# Reshaping a nanobody against Hcp, one swap at a time

The starting design is a 120-residue nanobody modelled against Hcp, the tube protein of a type VI secretion system, here from a betaproteobacterium. Its CDR2 loop lies across the target's strands around E134, CDR3 follows the target's T146 to R151 and reaches K159, and CDR1 touches both E134 and R151.

Target sequence: MATDIFLKIDGMKGEATDVNHKDEVELLGWSWGVSEALISSGAGGIVGGTPKIGNFVVSKHLDKASPRLLEACLTAKHINEVVLTQRRAAGGKFSFLTITLKDVLISSLGDSDTGADPRPTENVAFVFSKVIYEYVPQKPSGQPDTPLLLRWDVKTNKKFRGSIQ

Starting nanobody: QVQLQESGGGLVQAGGSLRLSCAASGSSIRDMNVGWYRQAPGKQRELVAHSLISGFIIYADSVKGRFTISRDNAKNTVYLQMNSLKPEDTAVYYCNAIADEEGTGNEKYWGQGTQVTVSS

Structure prediction before any mutation:
């Protein structure tokens, strides 16, 4: 299934022309994960350890945000917010996933060109202090269902509340 | 405990407009997904619009282009501007908030509802 993926990066403009995502960065893909170190107890049970939060990695074509992203990586520049939005298809569709990253730094940026694409490909990894994960289910009718939400603070390993920052 | 109170419903002719308000207390709306649902007699409650914490907004297809949801974080209030109203928009409109609560996960909070009636 084809999807549209957009990334809004505070202080940086991409080249998206979508009416709802103008000047955002168009992504080719993204990857993010978390893991939990589980420990066996002396009684044979399993208990949780500390969660390990992976970097948020995106793939994109080179665009006008690329020099700003490179500079941000080189200088460890603080970015207030980065928002990923993903929808199943263009026109008439709703976004089923929104991931908001707060207090963001760029931990790596890599550019490459295979020669098969008119623009180079760029991978960018983000580290962050807070994440807001929002999922919108689809009803059998195709209409959106009630959103689901997680708000997690990486520094404290707890849910967070209150004003951002 | 989040409390929601709707206002602004009423009777309006087809093609008219109404603005619904939902005052929230007990928690800041900037920490919640907030939205509007509606329920016509004999039908299931359906989503009309939701405003995600991220700022992204969801509309049901039947209202897209005619209804606009917005927030005023300073007043802790959610609005639904309803334009070009049709008789099929007749329903009780409910304000909704979704909070990610410790221990229990997502909790849904509902207002009492406000009646919107659109005459032909």
């Amino acid at each position: 299934m084809a999807t549209d993926i957009f990334l809004k990066i505070d202080g940086m403009k991409g080249e998206a022309t979508d009416v709802n995502h103008k000047d955002e960065v168009e992504l080719l893909g993204w990857s993010w994960g978390v893991s939990e170190a589980l420990i066996s107890s002396g009684a044979g049970g399993i208990v949780g350890g500390t969660p390990k939060i992976g970097n948020f990695v995106v793939s994109k074509h080179l665009d006008k945000a690329s020099p700003r992203l490179l500079e941000a990586c080189l200088t460890a520049k603080h970015i207030n917010e980065v928002v990923l939005t993903q929808r199943r298809a263009a026109g008439g569709k709703f976004s089923f996933l929104t991931i908001t990253l707060k207090d963001v730094l760029i931990s790596s940026l890599g550019d490459s060109d295979t020669g098969a694409d008119p623009r180079p490909t760029e991978n960018v990894a983000f580290v962050f202090s807070k994440v807001i994960y929002e999922y919108v289910p689809q009803k059998p009718s195709g209409q959106p269902d009630t959103p689901l939400l997680l708000r997690w603070d990486v520094k404290t390993n707890k849910k967070f509340r209150g004003s951002i920052q | 405990q989040v409390q929601l109170q709707e206002s602004g419903g009423g009777l309006v002719q087809a093609g008219g407009s109404l603005r619904l308000s939902c005052a929230a207390s007990g928690s800041s709306i900037r920490d919640m997904n907030v939205g509007w649902y509606r329920q016509a007699p004999g039908k299931q409650r359906e989503l009309v619009a939701h405003s995600l914490i991220s700022g992204f907004i969801i509309y049901a297809d039947s209202v897209k282009g005619r209804f606009t949801i917005s927030r005023d974080n300073a007043k802790n209030t959610v609005y639904l501007q309803m334009n070009s109203l049709k008789p099929e928009d007749t329903a009780v409109y409910y304000c909704n908030a979704i909070a990610d609560e410790e221990g229990t996960g997502n909790e849904k909070y509902w207002g009492q509802g406000t009646q919107v009636t659109v005459s032909s």

Every structure and change in binding here comes from computer prediction, with nothing measured at the bench. Residues are numbered sequentially along each chain, without an antibody numbering scheme.

## Round 1: D100L

In CDR3, the binder's D100 rests against the target's L149 and L150, hydrogen-bonds to the R151 backbone and forms a salt bridge with K159. Predicted affinity after D100L turns out far lower, and the variant cannot be placed reliably. Leucine can make neither polar link, which probably explains the loss.

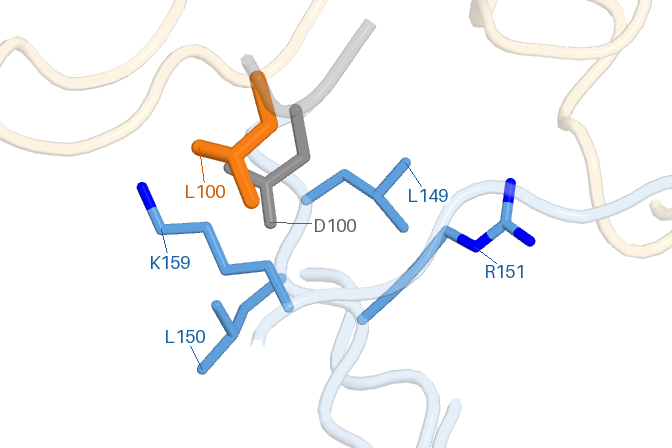
D100L beside target L149, L150, R151 and K159, with the old side chain gray, the new one orange and target residues blue. In every panel, a dashed line is a polar contact in that particular model; the text goes by what most predictions agree on, which may be fewer bonds.

## Round 2: S54Y

The binder's S54, in CDR2, touches target T98 and hydrogen-bonds to E134 through both backbone and side chain. Against the starting design, S54Y loses heavily on predicted affinity. No dependable pose emerges, but a tyrosine ring may simply be too large for this spot.

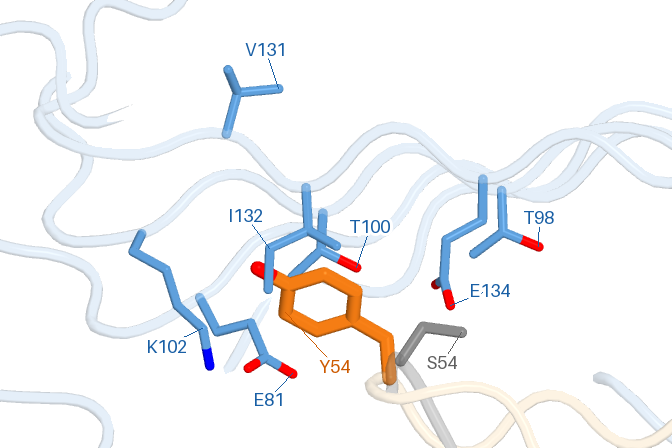
S54Y laid onto the earlier design's pose, near target T98, T100, I132 and E134.

## Round 3: I98F

The binder's I98, in CDR3, leans on target T146 and P147. With I98F, the complex is predicted to form far less readily. Its arrangement is uncertain, so crowding by the ring is only a guess.

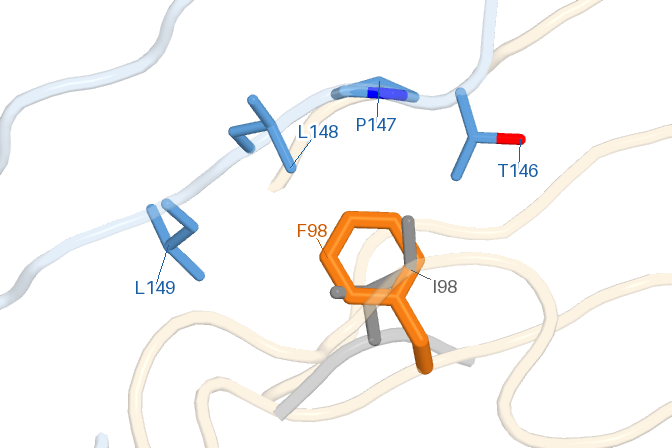
I98F with target residues T146 through L149.

## Round 4: I98L

Leucine offers target T146 and P147 a side chain as large as the binder's I98, but branched differently. Computed affinity following I98L is far lower, again without a trustworthy pose. Size alone cannot explain both swaps, suggesting that isoleucine's branch near the backbone matters to the fit or the loop's shape.

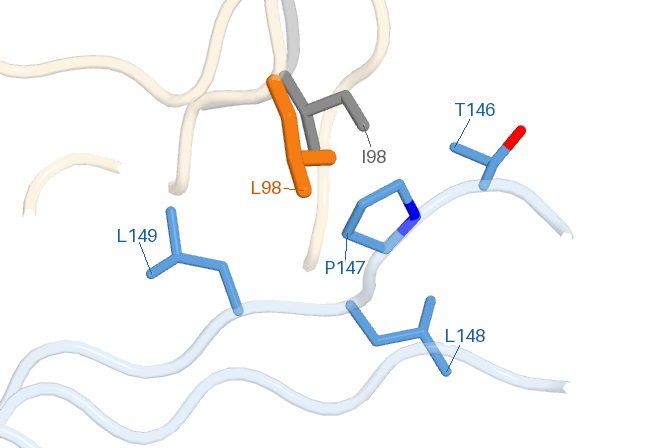
I98L with target residues T146 through L149.

## Round 5: N106G

Further along CDR3, the binder's N106 touches target L149 and hydrogen-bonds to its backbone. N106G falls far behind the starting design on predicted affinity and has no well-defined placement. Glycine removes the bonding side chain and adds flexibility, either of which could unsettle the loop.

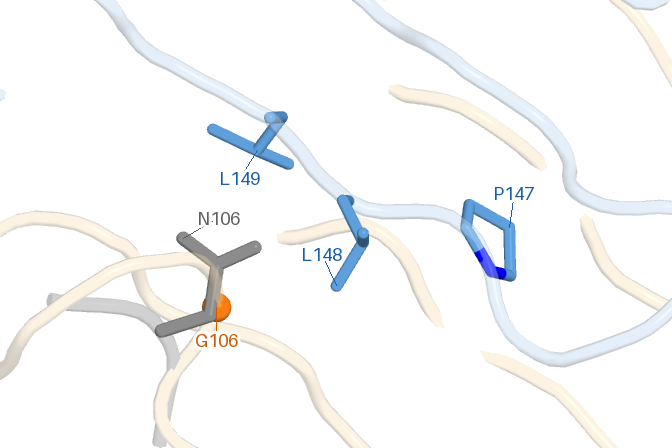
N106G next to target P147, L148 and L149.

## Round 6: N33I

In CDR1, the binder's N33 hydrogen-bonds to target E134. With N33I, the complex is expected to form far more readily, and this becomes the best design so far.

Isoleucine gives up the bond and settles against target P147 and L149, while the binder's I98 loses touch with T146. Covering that nonpolar patch is probably worth more than a hydrogen bond that water could also supply.

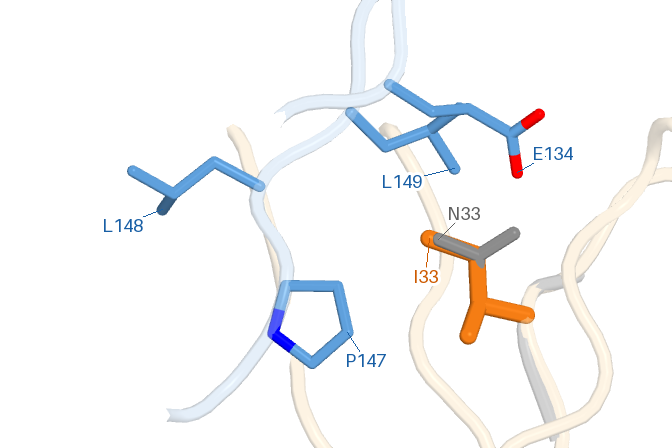
N33I among target E134, P147, L148 and L149.

## Round 7: E102P

The binder's E102, in CDR3, only grazes target K159 and R161. Predicted affinity after E102P is about the same, so glutamate stays. Proline is just as loosely engaged, suggesting that the charge here contributes little.

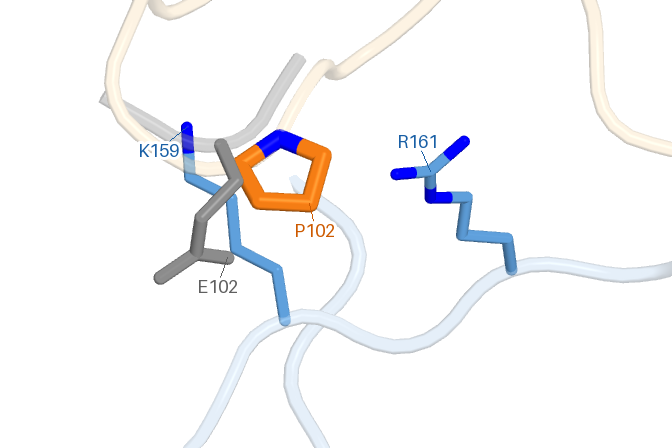
E102P near target K159 and R161.

## Round 8: L52I

The binder's L52, in CDR2, lies against target E134 and P147. Against the best design so far, L52I loses on modelled affinity.

Isoleucine keeps E134 but trades P147 for target T98, and the binder's S54 loses its side-chain bond to E134. Moving the branch point seems to spoil the local fit.

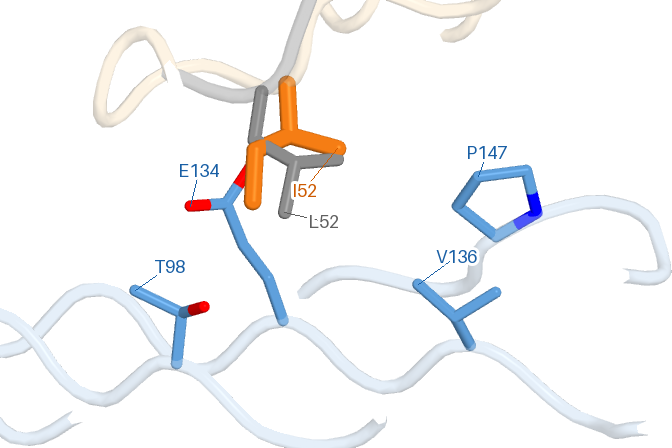
L52I with target T98, E134, V136 and P147.

## Round 9: L52H

Histidine puts a polar ring where the binder's L52 meets target E134 and P147. With L52H, the complex is predicted to form less readily.

The ring keeps both neighbors and even hydrogen-bonds to E134, so lost contacts do not explain this. Taken with round 8, it suggests a site that prefers leucine's particular nonpolar shape.

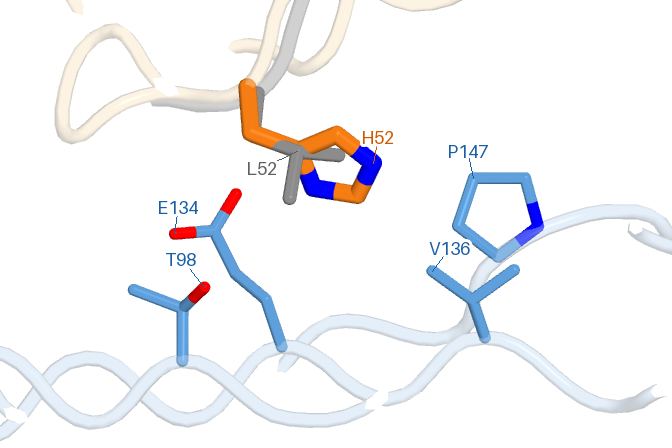
L52H with target T98, E134, V136 and P147.

## Round 10: I57L

The binder's I57, in CDR2, makes no lasting contact with Hcp. Computed affinity following I57L turns out higher, and the swap joins N33I in the best design so far.

Leucine makes no steady contact either. Elsewhere, the binder's E102 now rests on target K159, and its K108 leaves target T146. The effect may be indirect, but the contacts offer no clear explanation.

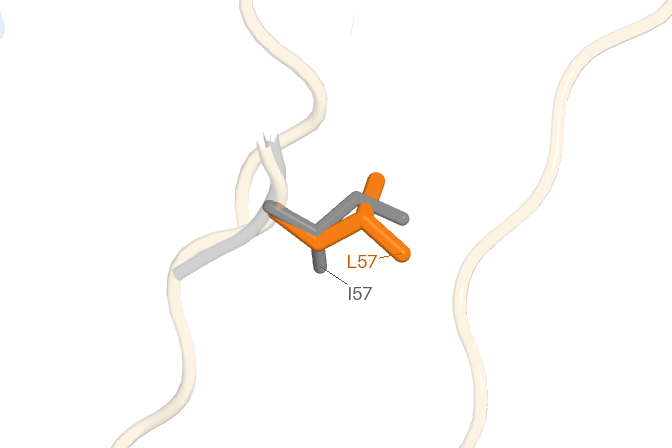
I57L, with no target residue close enough to be drawn.

## Round 11: D100L

This swap returns, now alongside N33I and I57L, with the binder's D100 still linked to target K159 and the R151 backbone. Against the best design so far, it loses heavily on predicted affinity.

This time there is a pose to read. Leucine touches target L149, L150, R151 and K159, and its backbone hydrogen-bonds to R161, but aspartate's polar links are gone. Nonpolar contact apparently cannot replace them.

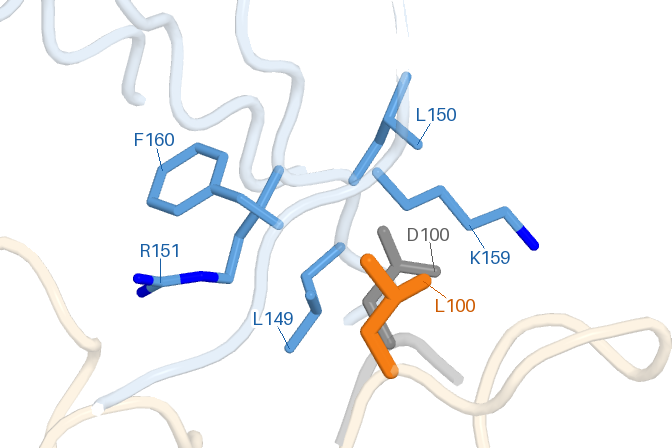
D100L among target L149, L150, R151, K159 and F160.

## Round 12: I53R

The binder's I53, in CDR2, nestles against target I132, E134 and L149, with a backbone hydrogen bond to E134. With I53R, the complex is expected to form far less readily.

Arginine keeps the backbone bond and I132, but leaves L149 and brings its positive charge close to the target's K102 and R151. Repulsion and poorer packing are the likely causes.

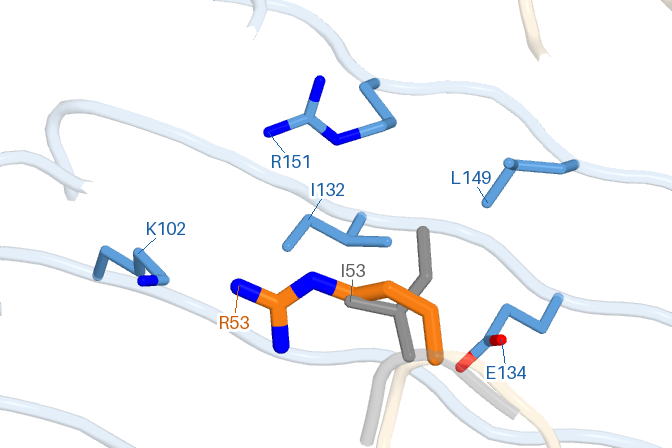
I53R with target K102, I132, E134, L149 and R151.

## Round 13: S28G

In the best design so far, the binder's S28, in CDR1, touches target S163 and I164. Predicted affinity after S28G is essentially unchanged, and serine is kept. Glycine merely brushes I164, so these contacts near the target chain's end appear dispensable.

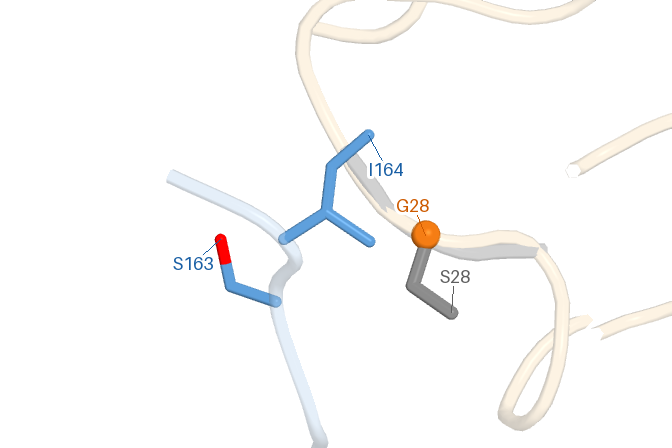
S28G beside target S163 and I164.

## Round 14: D100Y

Tyrosine replaces the binder's D100, the partner of target K159 and the R151 backbone. Against the best design so far, D100Y loses on computed affinity, though less severely than leucine did.

The ring lies along target L149, L150 and R151, and the binder's N106 picks up target L148. Like leucine, tyrosine lacks the salt bridge and the bond to R151, which again points to aspartate's carboxylate as the important feature.

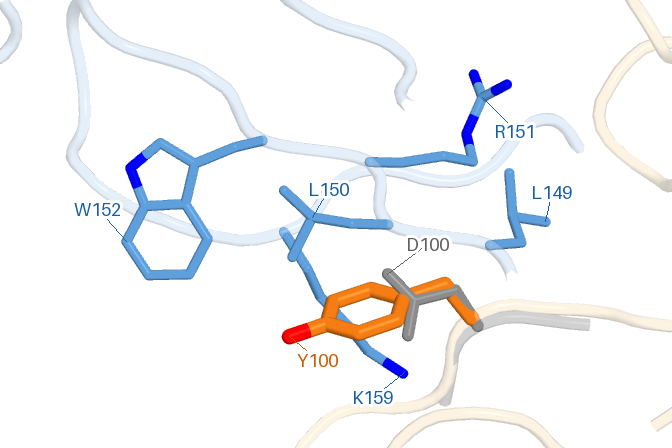
D100Y among target L149, L150, R151, W152 and K159.

## Round 15: F56A

The binder's F56, in CDR2, now rests against target H21 and T85. With F56A, the complex is predicted to form more readily, and the swap is carried forward with N33I and I57L.

Alanine only skims target S95 and T98. The binder's S54 trades its side-chain bond to target E134 for one to T98, and framework residue K64 gains a hydrogen bond to the target's K93 backbone. Removing the ring may let this side of the nanobody sit more comfortably.

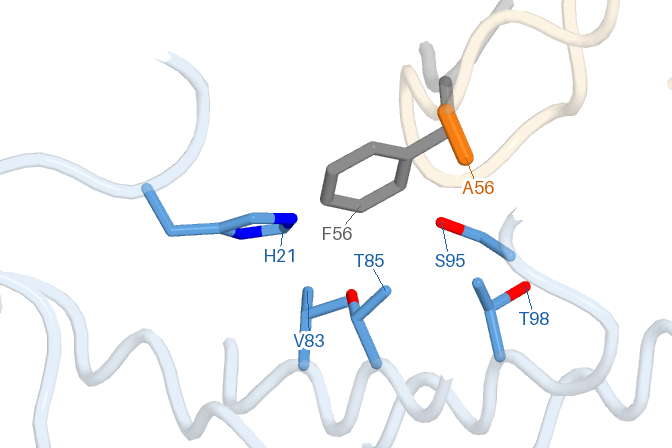
F56A with target H21, V83, T85, S95 and T98.

## Round 16: I58V

The binder's I58, in CDR2, contacts target F94, S95, V136 and P144. Modelled affinity following I58V is about the same, so isoleucine remains.

Valine loses S95, and the binder's L47 slips off target P144. The smaller side chain still reaches F94, V136 and P144, which seems to be enough.

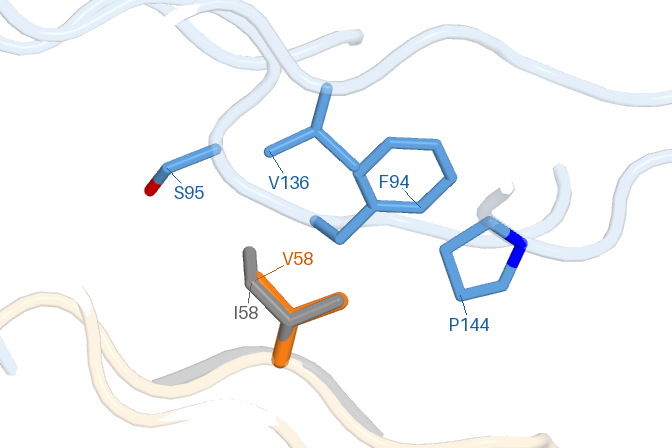
I58V against target F94, S95, V136 and P144.

## Round 17: D31G

In CDR1, the binder's D31 forms a salt bridge with target R151 and hydrogen-bonds to the G162 backbone. Against the best design so far, D31G roughly ties on predicted affinity and is not adopted.

Glycine has only faint contact with target L149, R151 and G162. Perhaps water competes well for aspartate's partners here, leaving its bonds little net value.

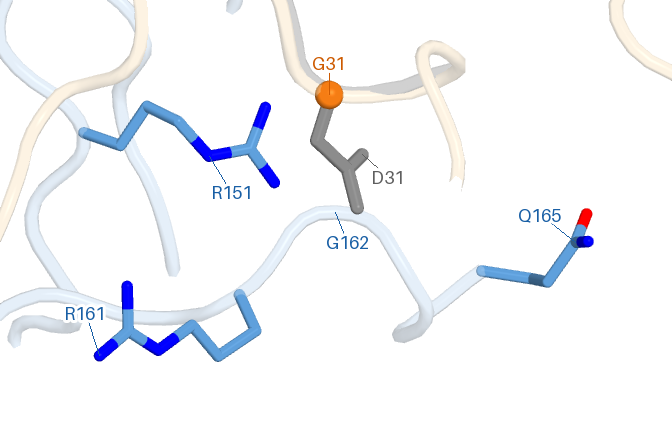
D31G near target R151, R161, G162 and Q165.

## What Hcp wants from a binder

The best design overall carries N33I, I57L and F56A. It has a confidently modelled interface and is predicted to bind far better than the start.

Final nanobody: QVQLQESGGGLVQAGGSLRLSCAASGSSIRDMIVGWYRQAPGKQRELVAHSLISGALIYADSVKGRFTISRDNAKNTVYLQMNSLKPEDTAVYYCNAIADEEGTGNEKYWGQGTQVTVSS

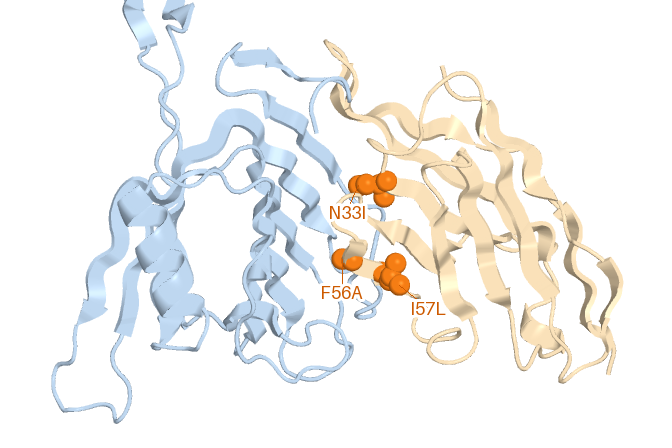
The final complex, with the target pale blue, the binder pale orange and the side chains that differ from the start as orange spheres.

The predictions favor well-fitted nonpolar side chains over the target's I132, P147 and L149, supplied by the binder's I33, L52, I53 and I98. Shape appears to matter, since exchanging leucine and isoleucine at either 52 or 98 lowers predicted affinity.

They also favor specific polar anchors: the binder's D100 for target K159 and the R151 backbone, and N106 for the L149 backbone. Small side chains suit binder positions 54 and 56, and leucine is preferred at 57 for reasons that remain unclear. Binder positions 28, 31, 58 and 102 each tolerate the swap tried.

The predictions argue against positive charge at binder position 53, near the target's K102 and R151, against aromatic rings at 54, 56 or 98, and against trading D100 for a hydrophobic residue. They also caution against judging a bond by its appearance: the binder's D31 and D100 both form salt bridges, yet only replacing D100 lowers predicted affinity.